Tuning a nanobody against a cyanobacterial DUF2294 protein

A tryptophan on one of the target's helices is the landmark of this site, with leucines and a proline nearby and charged residues farther out. The target is a DUF2294 family protein from Cyanobacteriota, possibly just one domain of it, and the binder is a 115-residue nanobody. All structures and binding effects here come from computation, not experiment.

Target sequence: MTLSNPDLFNLERQIARTIQDFYDRLLGVSQSQVSCHLSNQILTIVIENSISIPEKLTLTSRESNAVLRWRSQLETAIQSQIRSAIEAKLKVPVLDVLIDTNLQAQRTGLILILESIPTALTNPT

Starting nanobody: QVQLQESGGGLVQAGGSLRLSCAASGSIVSLYLSTWYRQAPGKQREWVATMSPAGITAYASSVEGRFTLSRDNAKNTVYLQMNSLKPEDTAVYYCNLRRRSDDYWGQGTQVTVSS

Predicted complex (target, then binder):
């Protein structure tokens, strides 16, 4: 069974809002734009404007290594919350969460590997 | 409406310590990204330290190991402990709380470190 286009789009938008809320609350990011695509067992998420104001202000200084370390610690700290929220939404286990941030582009990418194709959105016919 | 009251600045000799306080009313500080900035005369405002709502901290290289950022949720206050102060730490220090589109600043507190 495959997800219908309207149900898939609605699910992707719900995920994007959840991720936006995490970044907004935990990192103090504003006006982030989150796009999300679910294809079979791979969930791809891109967050534009994913960088906090302190990170933006220090990006061009000698402090960039400290900011990268802080970003990594923050992402590690929220990774389990992201995993749990996605598992609850999709009703399938998440096998892996890969997160990386390009500070210069102010962009964060996430790739989540699912154990199976989500069955929660499969409608009986 | 969040209002911030900064305190704890003053004149201190090199090698001394000060603790800056940023007391908030109108909201809970642990909901915010908490940041200290400083600005010396004739210079641009520079980042000093940040604490995420989750409590993860980061420091500018010039203050790491000497300054410590913390908070007391019962007093709804963020602290910057400044040890081993140097004359180059002389500046007005500003507390900033940020959450989504909310952006609150204190009026600043003067720190002067004499040699």
């Amino acid at each position: 069974m495959t997800l219908s286009n309207p149900d898939l789009f609605n699910l992707e938008r719900q995920i994007a809002r959840t991720i936006q809320d995490f970044y907004d609350r935990l990192l103090g990011v504003s006006q982030s734009q989150v796009s999300c695509h679910l294809s079979n067992q791979i969930l791809t998420i891109v967050i534009e404007n994913s960088i906090s104001i302190p990170e933006k202000l220090t990006l061009t200084s000698r402090e960039s290594n400290a900011v990268l370390r802080w970003r990594s610690q923050l992402e590690t700290a929220i990774q389990s919350q992201i995993r749990s929220a996605i598992e609850a939404k999709l009703k399938v286990p998440v096998l892996d969460v890969l997160i990386d941030t390009n500070l210069q582009a102010q962009r964060t990418g996430l790739i989540l590997i699912l154990e199976s194709i989500p069955t929660a959105l499969t409608n009986p016919t | 409406q969040v209002q911030l009251q900064e305190s704890g600045g003053g004149l201190v000799q090199a090698g001394g310590s000060l603790r800056l306080s940023c007391a908030a009313s109108g909201s809970i500080v642990s909901l915010y990204l908490s940041t200290w900035y400083r600005q010396a005369p004739g210079k641009q405002r520079e980042w000093v330290a940040t604490m995420s709502p989750a409590g993860i901290t980061a420091y500018a290289s010039s203050v790491e190991g000497r300054f410590t950022l913390s908070r007391d949720n019962a007093k709804n206050t963020v602290y910057l402990q400044m040890n081993s102060l140097k004359p180059e730490d002389t500046a007005v220090y500003y507390c900033n709380l940020r959450r989504r589109s909310d952006d609150y600043w204190g009026q600043g507190t003067q720190v002067t470190v004499s040699s």

Numbering runs sequentially along each chain, without an antibody scheme. That tryptophan is the target's Trp70, and the starting binder surrounds it with Leu33 from CDR1 and Thr50, Ile56 and Ala58 from CDR2. Framework residues meet the target's Leu57, Thr58 and Glu63, while CDR3 reaches its Ile53 and Asp24. Each mutant is compared with the baseline, meaning the best design so far.

The binder is first modified with serine in place of Thr57, and its predicted affinity rises. Either side chain only grazes the target's Trp70 and Gln73, so direct contact doesn't explain the gain. Elsewhere, the binder's Ser52 now packs against Trp70 and its Arg100 forms a salt bridge with the target's Asp21. Dropping a methyl group may let CDR2 settle differently. This mutant becomes the baseline.

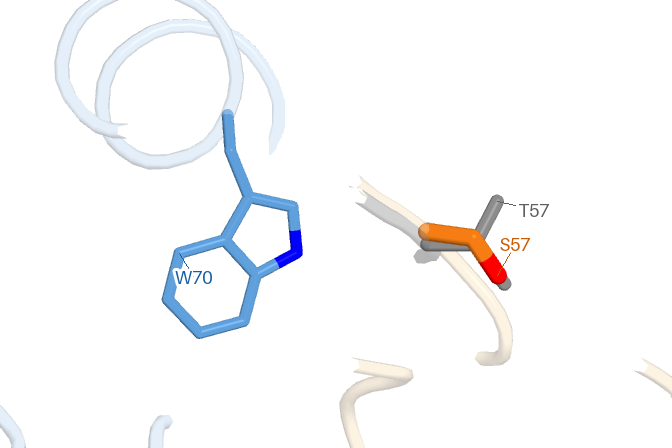
Serine in place of Thr57 near the target's Trp70, with the old side chain gray, the new one orange and the target's residues blue. The close-ups each come from a single predicted structure, whose polar contacts are dashed; the discussion ignores those that don't recur across predictions.

The binder with phenylalanine in place of Arg100 is predicted to underperform the baseline badly. This CDR3 arginine pairs with the target's Asp21 and lies against Asp24, whereas the mutant yields no reliable bound structure. An uncharged aromatic ring is probably a poor partner for that acidic patch.

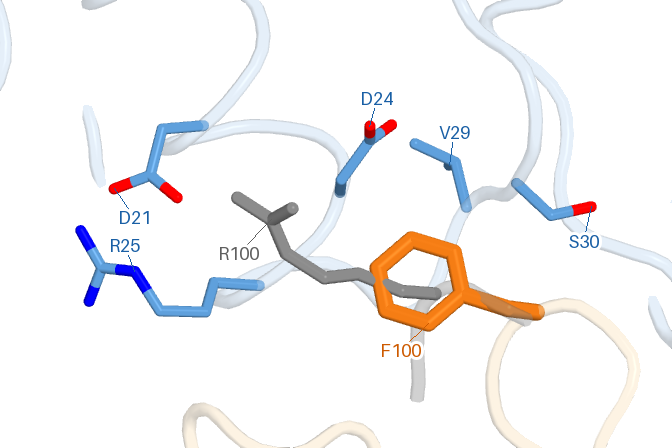
Phenylalanine in place of Arg100, with the target's Asp21, Asp24, Arg25, Val29 and Ser30.

Taken on its own, threonine in place of Ser52 appears to disfavor binding strongly in the model. The binder's serine sits against the target's Trp70, and with threonine the complex can't be placed with confidence. The hydroxyl is still there, so the likely problem is an extra methyl group in a tight space.

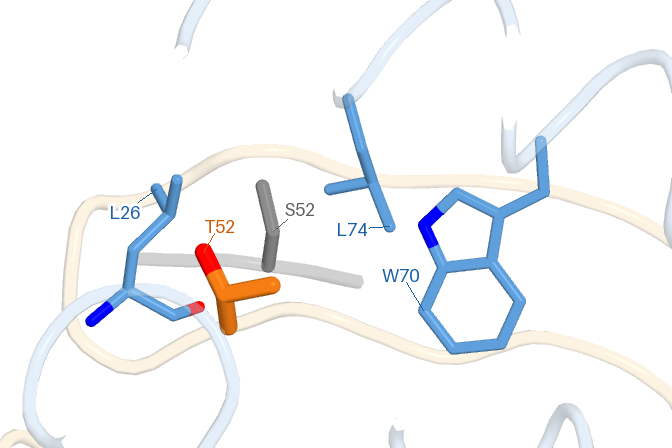
Threonine in place of the binder's Ser52, with the target's Leu26, Trp70 and Leu74.

Here's the takeaway for glutamine in place of Arg99: predicted binding improves. The arginine only brushes the target's Arg25, and the glutamine only brushes its Gly28. However, the binder's neighboring Arg98 now packs against Gly28 and hydrogen-bonds to its backbone. Removing a positive charge near Arg25 may help CDR3 seat itself. Gln99 joins Ser57 in the baseline.

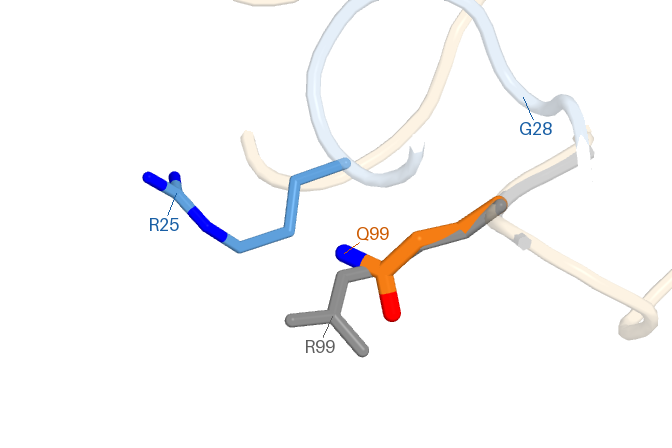
Glutamine in place of Arg99, with the target's Arg25 and Gly28.

Next comes lysine in place of Arg98, and computed binding is diminished by it. Lysine keeps the charge and the packing against the target's Gly28 and Ile53, but loses the hydrogen bond to the Gly28 backbone. Arginine's longer reach and broad guanidinium group seem better suited to making that bond.

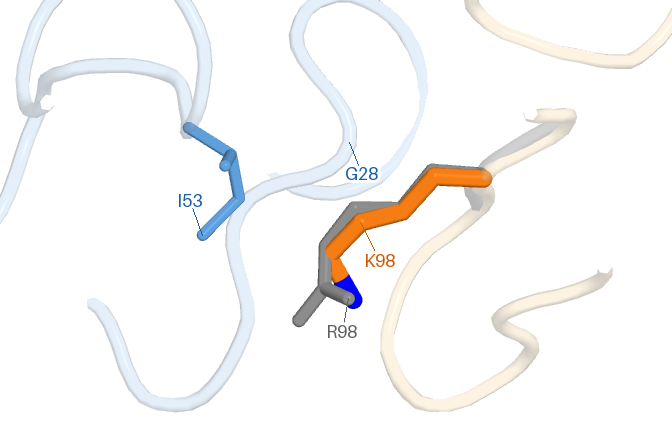
Lysine in place of Arg98, with the target's Gly28 and Ile53.

With isoleucine in place of Ala54, the binder's predicted affinity rises. Alanine at this CDR2 position hardly reaches the target's Leu74, while isoleucine packs against both Leu74 and Leu26. It plausibly fills unused space and buries more hydrophobic surface. The baseline now carries Ile54, Ser57 and Gln99.

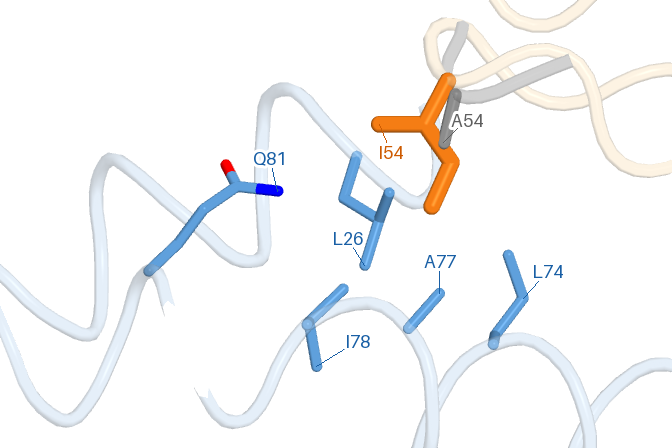
Isoleucine in place of Ala54, with the target's Leu26, Leu74, Ala77, Ile78 and Gln81.

The binder with lysine in place of Leu31 roughly matches the baseline in the prediction. Both side chains make only glancing contact with the target's Arg25, so this CDR1 position is probably too peripheral for the added charge to matter. Leu31 stays.

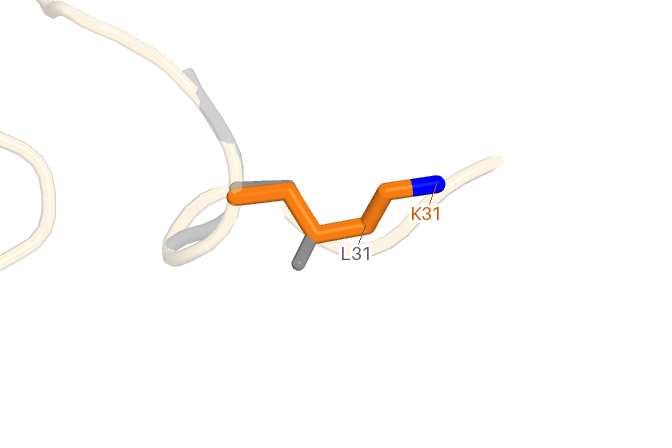
Lysine in place of Leu31, with no target residue close enough to be drawn.

By itself, glutamate in place of Ser52 is predicted to disfavor binding heavily. Serine's packing against the target's Trp70 again gives way to a complex with no dependable arrangement. Burying a carboxylate in hydrophobic surroundings is costly, but since neutral threonine also fares badly, limited room is the simpler shared explanation.

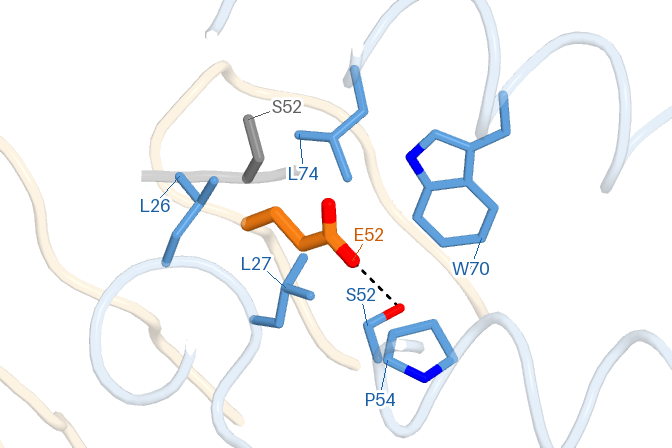
Glutamate in place of the binder's Ser52, with the target's Leu26, Leu27, Ser52, Pro54, Trp70 and Leu74.

The takeaway for isoleucine in place of Leu33 is that modelled binding deteriorates sharply. Leucine touches the target's Pro54 and Trp70, but isoleucine keeps only Pro54. The binder also loses the Arg98 bond to Gly28 and the Arg100 salt bridge to Asp21. New packing of its Ser52 on the target's Leu74 and its Ala60 on Glu63 apparently can't compensate. These side chains are isomers, so shape is the likely issue: isoleucine branches closer to the backbone.

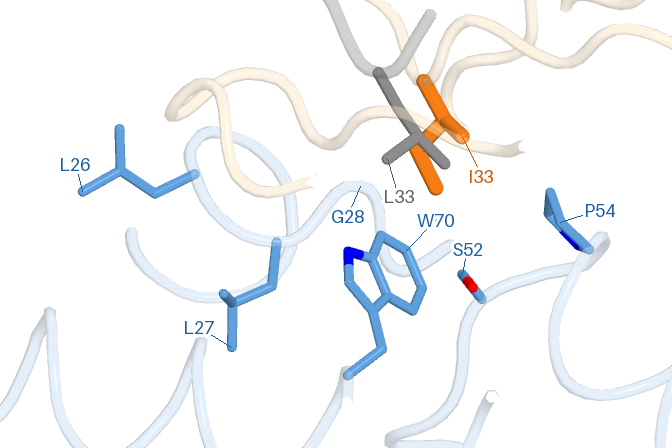
Isoleucine in place of Leu33, with the target's Leu26, Leu27, Gly28, Ser52, Pro54 and Trp70.

Here glutamine in place of Leu33 is examined, and predicted binding is greatly diminished. Once more the contact with the target's Pro54 survives and the one with Trp70 disappears. Glutamine has the length, but ends in a polar amide. Both replacements suggest that leucine's forked, nonpolar tip is what fits against the ring.

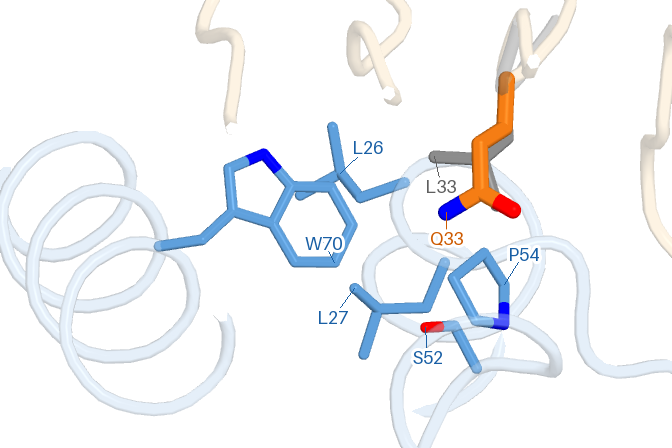
Glutamine in place of Leu33, with the target's Leu26, Leu27, Ser52, Pro54 and Trp70.

When the binder takes glutamate in place of Thr35, its predicted affinity falls. Threonine just skims the target's Pro54 in this baseline, while glutamate packs against it, and the binder's Leu33 gains contact with Gly28. But Arg98 loses its hydrogen bond to Gly28, and proline offers a carboxylate no polar partner. Those costs may outweigh the closer packing, so Thr35 stays.

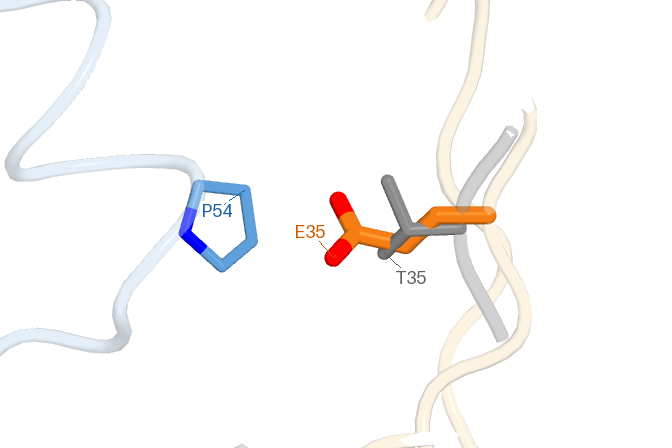
Glutamate in place of Thr35, with the target's Pro54.

The binder with methionine in place of Arg98 is expected to fall far short of the baseline. Methionine packs against the target's Ile53 and Gly28 but can't donate arginine's hydrogen bond. The binder's Arg100 also loses its salt bridge to Asp21, although Ala60 picks up contact with the target's Glu63. As with lysine, packing alone seems insufficient, and losing the charge as well may explain the steeper drop.

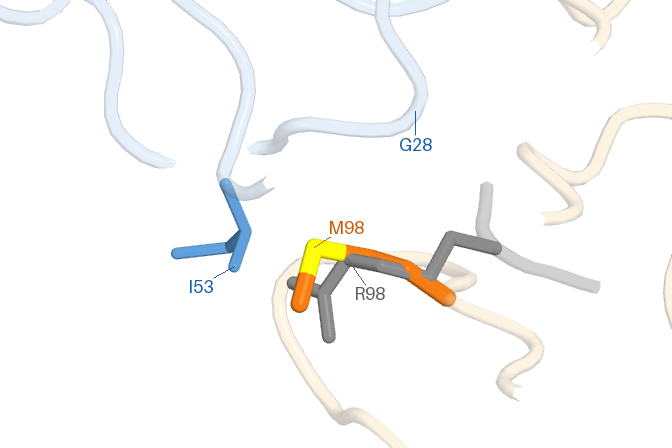
Methionine in place of Arg98, with the target's Gly28 and Ile53.

On its own, leucine in place of Ala58 appears to disfavor binding severely in the calculation. Alanine rests on the target's Trp70, and leucine extends to Ala66 and Val67 as well. The rest of the interface rearranges. The binder's Leu33 leaves the target's Pro54, Tyr37 leaves Leu57, and Trp47 trades Glu63 for Leu57. Ser61 gains packing on Glu63 and Arg100 a backbone hydrogen bond with Asp24, but the extra bulk probably wedges the binder out of its better fit.

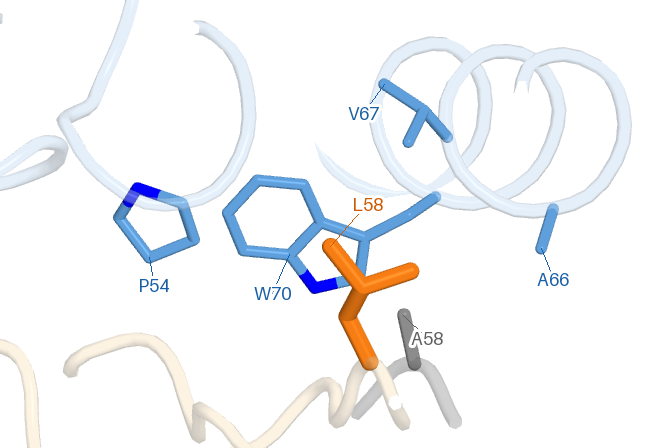
Leucine in place of Ala58, with the target's Pro54, Ala66, Val67 and Trp70.

For asparagine in place of Arg100, the takeaway is that predicted binding deteriorates. Asparagine still lies against the target's Asp24 and avoids arginine's like-charge encounter with Arg25, but it gives up the salt bridge to Asp21. That bridge seems worth more than the repulsion costs. The loss is milder than with phenylalanine, perhaps because a small polar group suits this patch better.

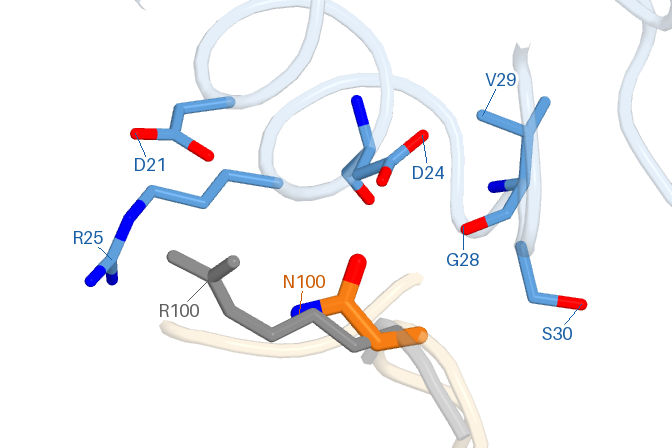
Asparagine in place of Arg100, with the target's Asp21, Asp24, Arg25, Gly28, Val29 and Ser30.

Now consider tryptophan in place of Ile54, which greatly diminishes computed binding. It keeps isoleucine's contacts with the target's Leu26 and Leu74 and adds Ala77, Ile78 and Gln81, while the binder's Trp47 loses touch with Val67. Since isoleucine beats alanine too, there seems to be a best size here, with the large ring possibly pushing the binder out of position.

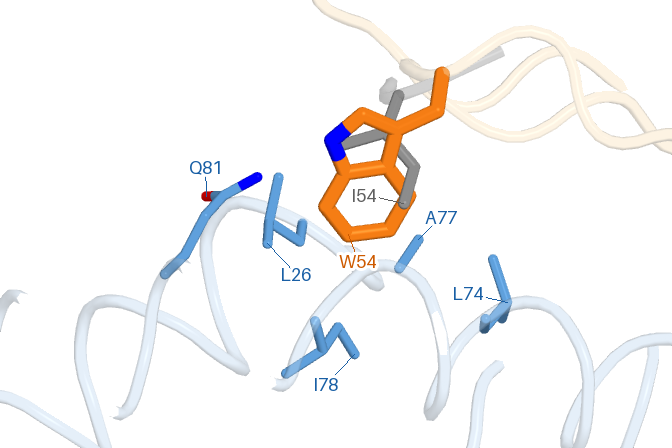
Tryptophan in place of Ile54, with the target's Leu26, Leu74, Ala77, Ile78 and Gln81.

With threonine in place of Ser101, predicted affinity holds about steady. Either residue scarcely meets the target's Ser30, so the added methyl group probably has little to gain or disturb at this edge of CDR3. The mutation isn't carried forward.

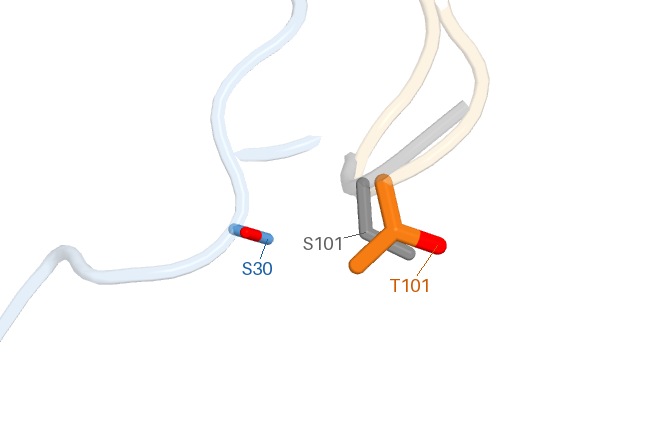
Threonine in place of Ser101, with the target's Ser30.

The best design overall combines Ile54, Ser57 and Gln99. It is predicted to bind far better than the starting nanobody, and its interface is modelled with confidence.

Final nanobody: QVQLQESGGGLVQAGGSLRLSCAASGSIVSLYLSTWYRQAPGKQREWVATMSPIGISAYASSVEGRFTLSRDNAKNTVYLQMNSLKPEDTAVYYCNLRQRSDDYWGQGTQVTVSS

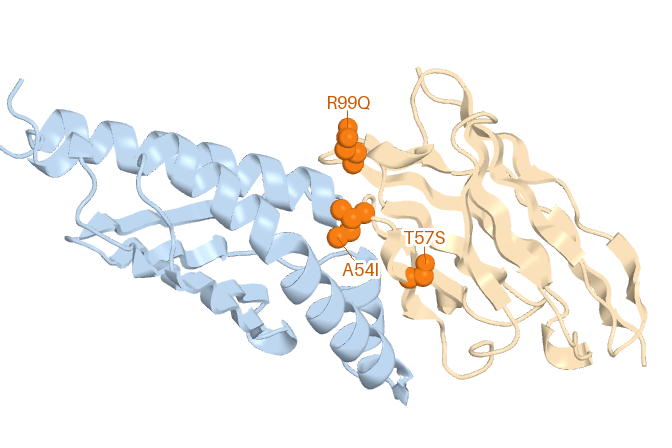
The whole final complex, with the target pale blue, the binder pale orange and the side chains that differ from the start as orange spheres.

The predictions favor a close, shape-matched fit around the target's Trp70. On the binder, that means leucine at 33, small residues at 52 and 58, and a medium aliphatic side chain at 54 against the target's Leu26 and Leu74. Serine is preferred to threonine at 57. The binder's Tyr37, Trp47, Thr50, Pro53 and Ile56 extend the packing, while its Ser61 and Glu64 pair with the target's Glu63 and Arg69, though none of these was varied.

In CDR3, the predictions favor arginine at 98 for the target's Gly28 backbone and at 100 for its Asp21, with neutral glutamine between them. Binder positions 31 and 101 tolerate the mutations tried. They argue against glutamate at 35 or 52, even a conservative swap at 33 or 98, and extra bulk at 52 or 58 or beyond isoleucine at 54, however much more of the target it touches.